The target is a bacterial methylenetetrahydrofolate reductase.

Target sequence: MVSGSRLERLLREGKFVVCGEMSPPQGADKASILKKCEYFRGFVDAVNLTDNQTAIVRMSSVMSSVFALEGGVEPIMQMTCRDRNRLAQQSDILGAYAAGVRNILCLTGDYQSFGNHPDAKAVFDLDSIQLINMVSGMNAGRFLSGEEMKSPPAMFIGGAANPFGEPFEMRIIRLGKKIRAGAHFIQTQPVFDLPRFQKWMSAVRDEGYDKQVYILAGVMPVRSVKALLYMKEEVPGVRIADEYIKRMESAQDPKEEGVAMCVEIMKQLMEIPGVSGIHIMPVMWESITPRLVEEAGLLPRPEPAPLEEPAKAEVPESAS

Starting binder: MTEKEKIDELLIAVASNDDIVRTVRQLLAGIKVPLDGFTEEQKEIIKRGVKYFKENPKERYLLQ

Structure prediction before any mutation:
């Protein structure tokens, strides 16, 4: 047990986990975060708080994760390499842990040129693999400099993976490096090509990586044909099988068909050996999350065993 | 060797070295990076990697 987070405890107990995702506001609106917590509380096991996704300025993932804790959900604090050097990353990890954050997702991040401040200077002091390794070292009580720290954090460390990019071998190499760097769990890009995802999972199992890291398969509910086509044409690293486009094009109610497709994909992912959970990415549609989880047959969410308190009392024979 | 095979070989070479991946990303972001710590072979991989991802920006996610 590294962090003792709900997410970690459920995974170690062999439970199939469900994670959500929330976009922090483009403003100083704490109430927005607390409202979105209502869509996740009781329906998912943890919630990702994104870190200036697509390089668009939002409330920080650090403070959003702290507010999500107040809202009664367990956060997964996303942290990119784009905006912070190693000093800021270590400092913010310490502060987040002190505030109760127990899960981190280490990401590279999109380039500044894609965002709303294209002239901002990028940092990229570390990459995502180096960030994972730095957090692993902090858990062991050392700063990246090698100096010993007081009261170390104990983060459950995540990384991202993309099963769909070419060449195929590169997809396995990058995953292996994240595992060796110290990742405990992996969240994948959204699955719209089940045969390719199954091929990737077969190679993952052949390497034994499914025994070393918990893999959470990504899914994304879509509301329209336009949204699906945009992802096919404009979002790098997402593969969309033609059957889903045809279904959406033929649907009388695209929102209902999009939900049905997402639930079907979730149910198929649950049957793939080595998949330990689902990561729902509802992009500006957080409110659909309870329905997806219910229709996939994932309610009620299990309760993990309580953490054992440190021994403080007398000799065991008097305490029994 | 086909052009696709040459590209795949380059991408695997970049992905296999964490210092090369970081350096390529930094150069693509407009950050000045001294290359003195790399061998001549590694410098060539970096140069080819930067050129490839400047010409193919939608593939930059491969370095994540």
């Amino acid at each position: 047990m590294v962090s003792g987070s709900r997410l970690e405890r459920l995974l170690r107990e062999g439970k199939f986990v469900v994670c959500g995702e929330m976009s922090p506001p483009q403003g100083a609106d704490k109430a927005s975060i607390l409202k979105k917590c209502e869509y996740f509380r009781g329906f998912v096991d943890a919630v990702n708080l994104t870190d200036n996704q697509t390089a668009i300025v939002r409330m920080s993932s650090v403070m959003s994760s702290v507010f999500a804790l107040e809202g009664g959900v367990e956060p997964i604090m996303q942290m990119t390499c784009r905006d912070r050097n190693r000093l800021a990353q270590q400092s913010d990890i310490l502060g987040a842990y002190a505030a109760g954050v127990r899960n981190i997702l280490c990401l590279t991040g999109d380039y500044q040129s894609f965002g709303n401040h294209p002239d901002a200077k990028a940092v990229f002091d570390l990459d995502s693999i180096q960030l994972i390794n730095m957090v692993s070292g902090m858990n062991a009580g050392r700063f990246l400099s090698g100096e010993e720290m007081k009261s170390p954090p104990a983060m459950f460390i995540g990384g991202a993976a993309n099963p769909f990019g070419e060449p195929f071998e590169m997809r396995i190499i990058r995953l292996g490096k994240k595992i060796r760097a110290g990742a405990h769990f992996i969240q994948t890009q959204p699955v719209f090509d089940l045969p390719r995802f199954q091929k990737w999972m077969s190679a993952v199992r052949d390497e034994g990586y499914d025994k070393q890291v918990y893999i959470l398969a990504g899914v994304m509910p879509v509301r329209s044909v336009k949204a699906l086509l945009y992802m096919k044409e404009e979002v790098p690293g997402v593969r969309i099988a033609d059957e889903y486009i045809k279904r959406m094009e033929s649907a009388q109610d695209p929102k209902e068909e999009g939900v049905a497709m997402c639930v079907e994909i979730m149910k198929q992912l649950m049957e793939i050996p080595g998949v330990s959970g689902i990561h729902i990415m509802p992009v500006m549609w957080e409110s659909i999350t309870p329905r997806l989880v219910e229709e996939a047959g994932l309610l009620p969410r299990p309760e993990p065993a309580p953490l054992e308190e440190p021994a403080k009392a007398e000799v065991p024979e008097s305490a029994s | 060797m086909t052009e696709k095979e040459k590209i795949d070989e380059l991408l695997i070479a970049v992905a296999s070295n964490d210092d090369i991946v970081r350096t390529v990303r930094q150069l693509l972001a407009g950050i000045k990076v001294p290359l003195d710590g790399f061998t001549e072979e590694q410098k060539e991989i970096i140069k080819r990697g930067v050129k490839y991802f400047k010409e193919n920006p939608k593939e930059r996610y491969l370095l994540q």

All structures and effects on binding here are computed estimates, and none has been tested by experiment.

With Ser16→Glu + Arg60→Trp + Gln64→Glu, the binder is predicted to hold more tightly than the starting design, our initial reference. Gln64, at the binder's C-terminus, lies against target Thr108 and hydrogen-bonds through its backbone to target Arg174. Glu64 keeps that bond and adds hydrogen bonds to the target's Thr108 and Ser128, contact with Ala160 and a salt bridge to Lys178. An acid plausibly suits this basic neighborhood.

Binder Trp60 keeps the arginine's contact with target Tyr111 and also reaches a second aromatic ring, Phe114. Binder Glu16 retains a backbone hydrogen bond to target Lys177 and now meets Ile173. The credit cannot be divided among the three edits, and all pass into the new reference.

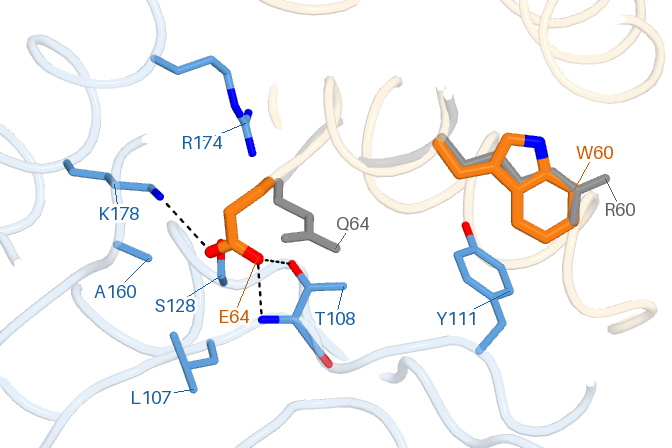
Gln64→Glu and Arg60→Trp near target Thr108, Tyr111, Ser128, Arg174 and Lys178, with old side chains in gray, new ones in orange and target residues in blue. Each close-up shows one of several predicted models, with close polar atoms joined by dashes; only those that persist from model to model count as bonds in the text.

Relative to the reference, Asp8→Ile + Ile12→Phe + Tyr61→Gln weakens the predicted interaction. Binder position 8 touches target Pro167 either way, and Phe12 adds target Glu169 and Met170 to the isoleucine's contacts. Binder Tyr61, however, spans the target's Asn162, Gly165, Pro236 and Gly237, whereas glutamine reaches only Pro236. The binder's first helix also loses packing at Leu11, Ala15 and Glu16. Either the missing tyrosine ring or the extra bulk at position 12 could be responsible, and the reference stays.

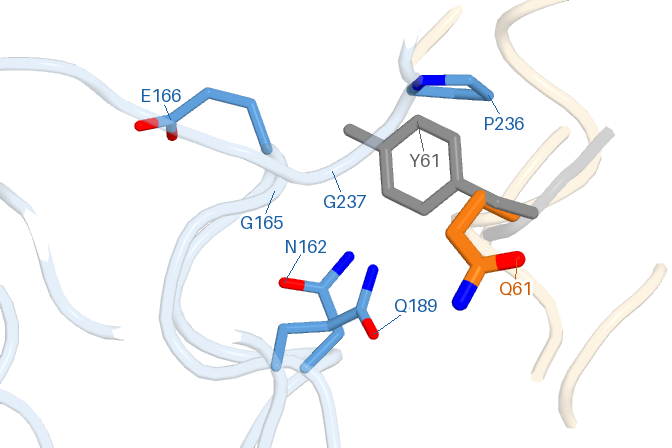
Tyr61→Gln beside target Asn162, Gly165, Pro236 and Gly237.

For Asp8→Ser + Leu62→Ala + Leu63→Arg, the binding prediction is unfavorable. Binder Ser8 still meets target Pro167, but the binder's C-terminal end rearranges. Its Leu62 normally rests on target Gly165 and Met170, with a backbone hydrogen bond to Arg171; Ala62 instead pairs with the backbone of target Thr108 and Gly109. Binder position 63 trades a backbone bond to target Arg174 for a salt bridge to Glu21 and contact with Leu107. The new polar contacts apparently do not repay the loss of the old arrangement, and the mutant is dropped.

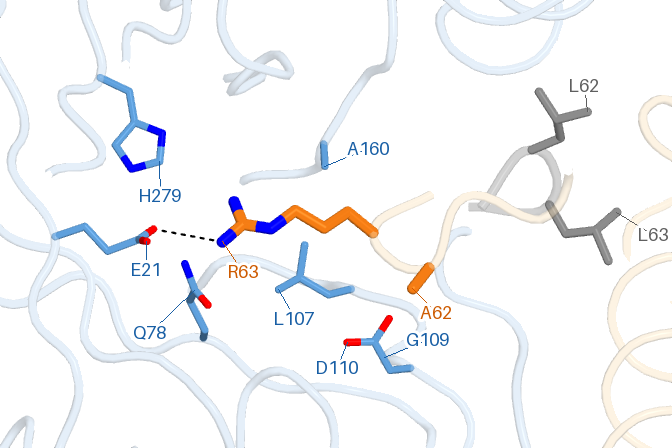
Leu63→Arg and Leu62→Ala near target Glu21, Leu107, Gly109 and Asp110, with the old binder superimposed on the new pose.

The complex bearing Leu63→Ala alone is expected to be looser than the reference. The alanine only grazes target Thr108, and the backbone bond to target Arg174 is gone. Binder Tyr61 and Leu62 both leave target Gly165, and binder Val21 leaves target Arg174. This suggests that the leucine side chain helps position the surrounding segment, even though its bond to the target comes from the backbone. Leu63 stays.

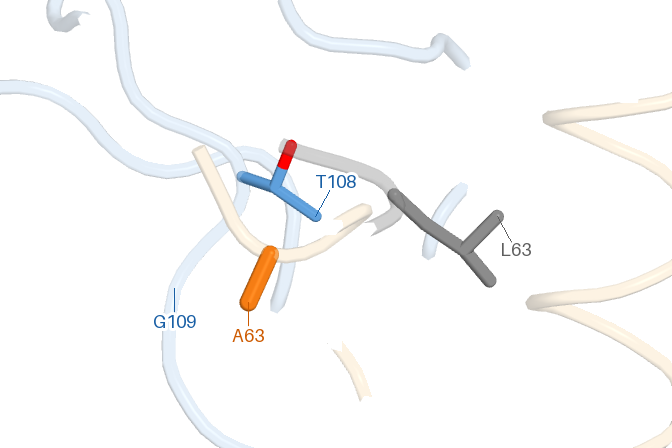
Leu63→Ala near target Thr108 and Gly109, with the old binder superimposed on the new pose.

The predicted effect of Leu62→Met + Leu63→Met + Glu64→Gln on affinity is detrimental. Binder Met62 gives up the leucine's packing against target Gly165 and Met170, although Met63 picks up the latter. Gln64 retains only its backbone bond to target Arg174, losing the salt bridge to Lys178 and the hydrogen bonds to Thr108 and Ser128. That fits a preference for a carboxylate here, but the methionines may share the blame. None of these edits is kept.

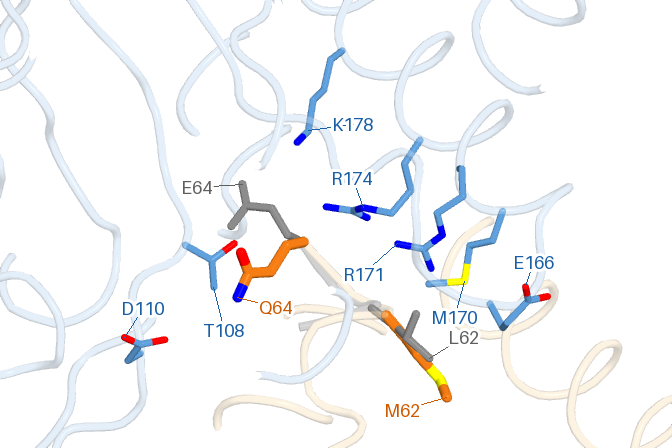
Glu64→Gln and Leu62→Met among target Thr108, Met170, Arg171, Arg174 and Lys178.

With Lys58→Arg + Tyr61→Thr + Leu63→Met, the binder is predicted to hold far more loosely than the reference. Its residue 58 exchanges a hydrogen bond to the backbone of target Glu233 for contact with Phe114 and Pro236, and its Met63 again reaches target Met170. Thr61 merely brushes target Asp110 and Pro236, where tyrosine covers a broad patch of loops. A small branched side chain is probably a poor substitute for a flat ring over glycine and proline, though this mutant does not isolate that edit. The reference is unchanged.

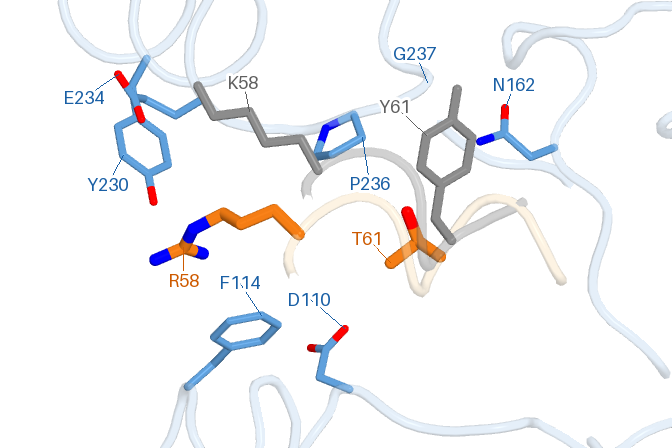
Tyr61→Thr and Lys58→Arg near target Asp110, Phe114, Asn162, Pro236 and Gly237.

Compared with the reference, Arg25→Lys strengthens the modeled interaction. In the binder's second helix, Arg25 lies against the target's Thr108, Tyr111 and Phe124 and forms a salt bridge to Asp127, close to the like charge of Arg174. Lysine keeps both charged neighbors, loses the aromatic contacts and gains a hydrogen bond to Thr108. Binder Ala29 also gains a backbone bond to target Gln112. The compact ammonium group may fit this polar site better than a broad guanidinium. This mutant becomes the reference.

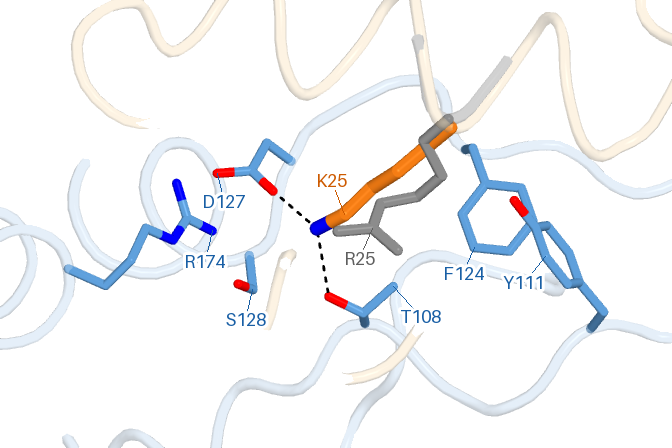
Arg25→Lys among target Thr108, Tyr111, Phe124, Asp127 and Arg174.

The computed verdict on Arg22→Lys + Ile31→Leu + Leu63→His is strongly unfavorable for binding. Binder Lys22 remains against target Leu126 and near the positive Arg86, but lacks the arginine's hydrogen bond to the backbone of Asp125. Binder Leu31 only skims target Ala122 and Val123, whereas isoleucine sits against Val123. His63 finds no stable partner on the target, and binder Tyr61 loses target Asn162 and Gly165. With losses at all three edited sites, no single cause can be assigned, and the mutant is set aside.

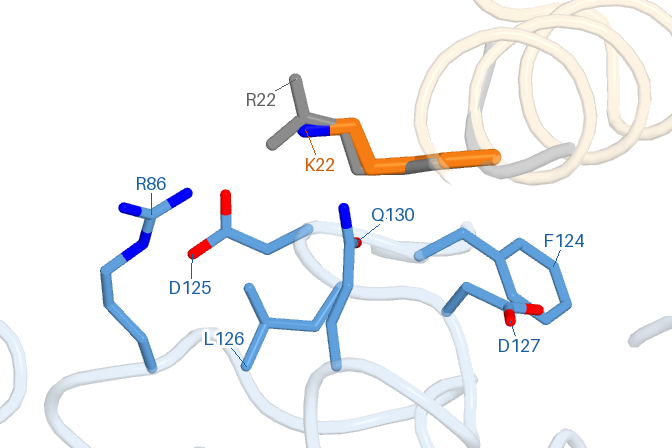
Arg22→Lys beside target Arg86, Asp125 and Leu126.

The complex carrying Lys43→Gln is expected to be about as tight as the reference. Position 43 lies in the binder's third helix, and neither side chain makes lasting contact with the target, which probably explains the indifference. Binder Ile12 loses its contact with target Ile173 at no evident cost. The reference keeps Lys43.

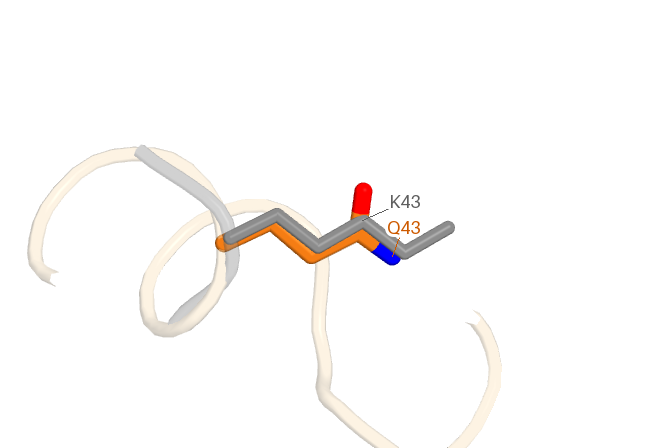
Lys43→Gln, with no target residue near enough to be drawn.

For Asp18→Thr, the expected effect on affinity is beneficial. Asp18, in the binder's second helix, forms a salt bridge with target Lys177 but also sits close to the negative charge of target Asp127. Neutral threonine gives up the bridge, keeps contact with the target's Ile129 and Gln130, and settles against Asp127. Relief of repulsion seems to outweigh the lost ion pair, so a charge is best judged against all its neighbors. Other contacts shift too, with binder Lys25 reaching target Phe124 and binder Trp60 bonding to the backbone of target Gly109. Thr18 joins the reference.

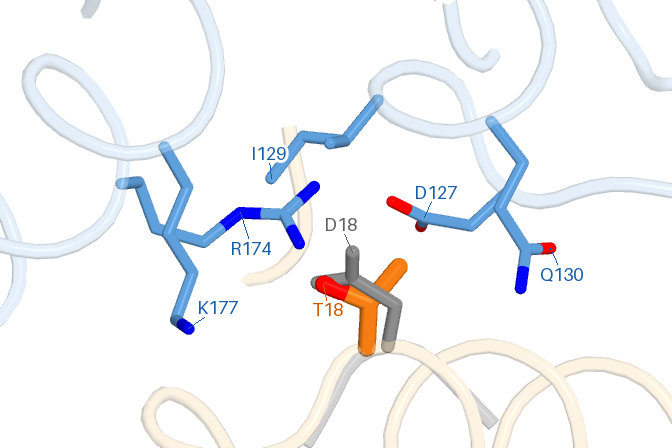
Asp18→Thr among target Asp127, Ile129, Gln130 and Lys177.

With Val21→Leu, predicted binding is far looser than in the reference. Val21, one helical turn from binder Thr18, rests against target Asp127. Leucine, although larger, makes only glancing contact with target Asp127 and Arg174. Binder Ala15 loses target Arg174, Thr18 loses target Ile129, and Glu64 trades its backbone bond to target Arg174 for bonds to Thr108. The longer side chain seems to fit poorly and unsettle other parts of the interface. Valine is retained.

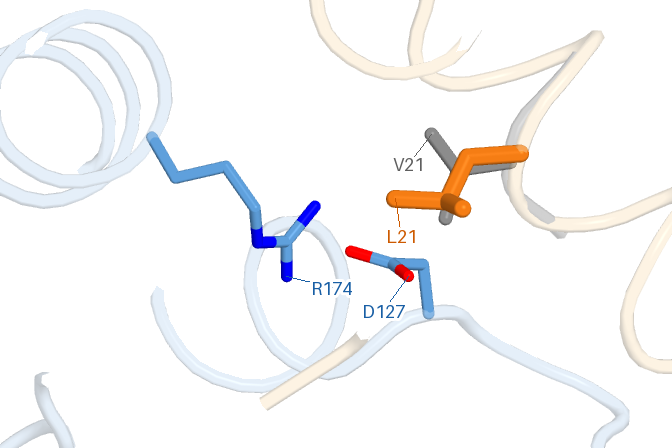
Val21→Leu beside target Asp127 and Arg174.

Relative to the reference, Val21→Ile makes the predicted interaction weaker. Isoleucine keeps the contact with target Asp127 and adds one with target Arg174, so the contacts alone do not explain the result. One reading is that an extra carbon is unwelcome here, and that isoleucine costs less than leucine because it shares valine's β-branched shape. Val21 again stays.

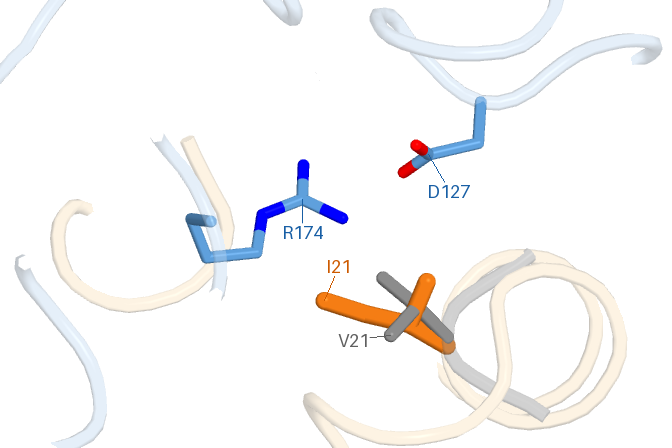
Val21→Ile beside target Asp127 and Arg174.

For Leu11→Ala, the binding prediction is strongly unfavorable. Both residues touch target Pro167 from the binder's first helix, but a methyl group offers much less nonpolar surface to the proline ring. The binder's C-terminal end also changes: Leu63 loses a backbone bond to target Thr108, and Glu64 loses a salt bridge to target Arg171 while gaining other hydrogen bonds. Leu11 may therefore support the binder's own packing as well as the interface, and it remains in the reference.

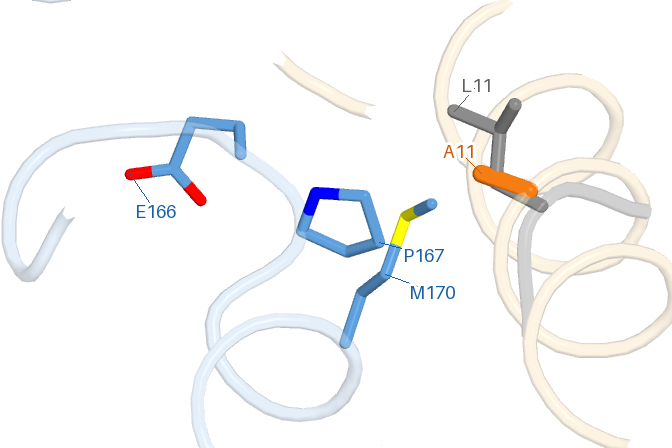
Leu11→Ala near target Glu166, Pro167 and Met170.

The complex with Glu16→Gln is predicted to be about as tight as the reference. Either binder residue lies against target Ile173 and bonds through its backbone to target Lys177. Neither contact requires a negative charge, which probably explains why a similarly sized amide serves as well. Glu16 is kept.

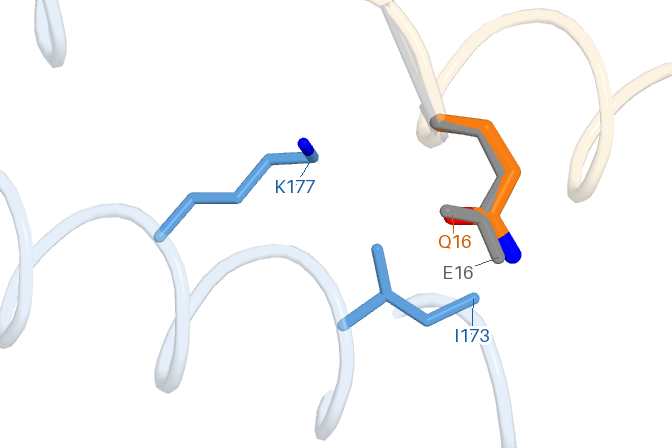
Glu16→Gln beside target Ile173 and Lys177.

The modeled effect of Leu11→Tyr + Ile12→Ala + Ile31→Val on affinity is severely detrimental. Binder Tyr11 keeps target Pro167 and adds contact with Met170 and a hydrogen bond to Arg171. Against that, Ala12 loses the isoleucine's packing on target Pro167 and Glu169, and Val31 scarcely reaches target Val123. Binder Ala15, Glu16 and Thr18 lose contacts as well. Trimming the isoleucines could be costly, or the tyrosine could displace the helix; this mutant cannot separate the two, and it is discarded.

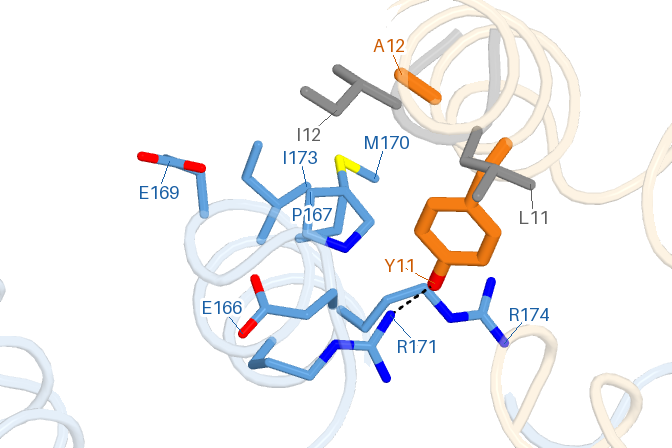
Leu11→Tyr and Ile12→Ala near target Pro167, Glu169, Met170 and Arg171.

With Leu62→Tyr, the binder is expected to hold more loosely than the reference. The tyrosine keeps contact with target Gly165 and the backbone bond to Arg171, but exchanges Met170 for Gly237. Its binder neighbor Tyr61 leaves the target's Asn162, Gly165 and Gly237 for Asp110 and Phe114. The two rings appear to compete for one patch, while leucine's nonpolar contact with Met170 is lost. Leu62 is retained.

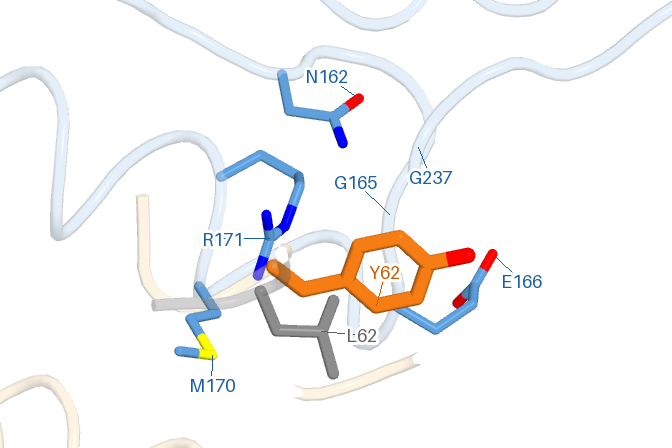
Leu62→Tyr among target Gly165, Met170, Arg171 and Gly237.

Compared with the reference, Leu63→Met on its own weakens the computed interaction. Methionine preserves the backbone bond to target Arg174 but loses the one to Thr108. Next door, binder Glu64 gives up backbone bonds to target Arg174 and Lys178 and meets Ala161 and Asn162 instead. As with alanine, a nonpolar side chain is not enough, and leucine's particular shape may be what keeps the terminus in place. The edit is not carried forward.

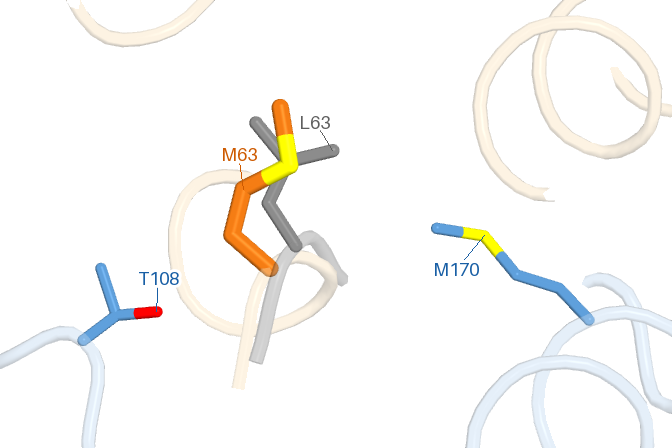
Leu63→Met near target Thr108 and Met170.

The best design overall carries Ser16→Glu + Asp18→Thr + Arg25→Lys + Arg60→Trp + Gln64→Glu. It is predicted to bind far better than the starting design, and its interface is modeled with confidence.

Final binder: MTEKEKIDELLIAVAENTDIVRTVKQLLAGIKVPLDGFTEEQKEIIKRGVKYFKENPKEWYLLE

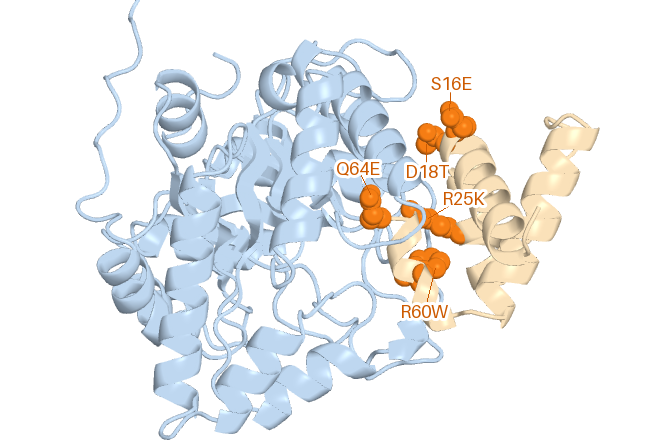
The whole final complex, with the target in pale blue, the binder in pale orange and the side chains that differ from the start as orange spheres.

Against this target, the predictions favor a binder whose C-terminal segment combines large aromatic residues, leucines and an acidic end. Trp60 meets the target's Tyr111 and Phe124, Tyr61 covers the target loops around Gly165 and Pro236, and Glu64 faces the target's basic Arg171, Arg174 and Lys178. Support for these three comes only from combined edits. Single edits favor leucine over tyrosine at binder position 62, and over alanine or methionine at 63.

Around target Asp127, the predictions favor a neutral threonine over aspartate at binder position 18, a compact valine at 21, and lysine over arginine at 25. Target Pro167 is better served by leucine than alanine at binder position 11, and combined edits tentatively support isoleucine at 12 and 31. Binder position 16 accepts glutamate or glutamine, and position 43, away from the interface, accepts lysine or glutamine. The changes to avoid are an acid at 18, extra bulk at 21, a shortened side chain at 11, and substitutions that shift the C-terminal segment, even when they bring new contacts of their own.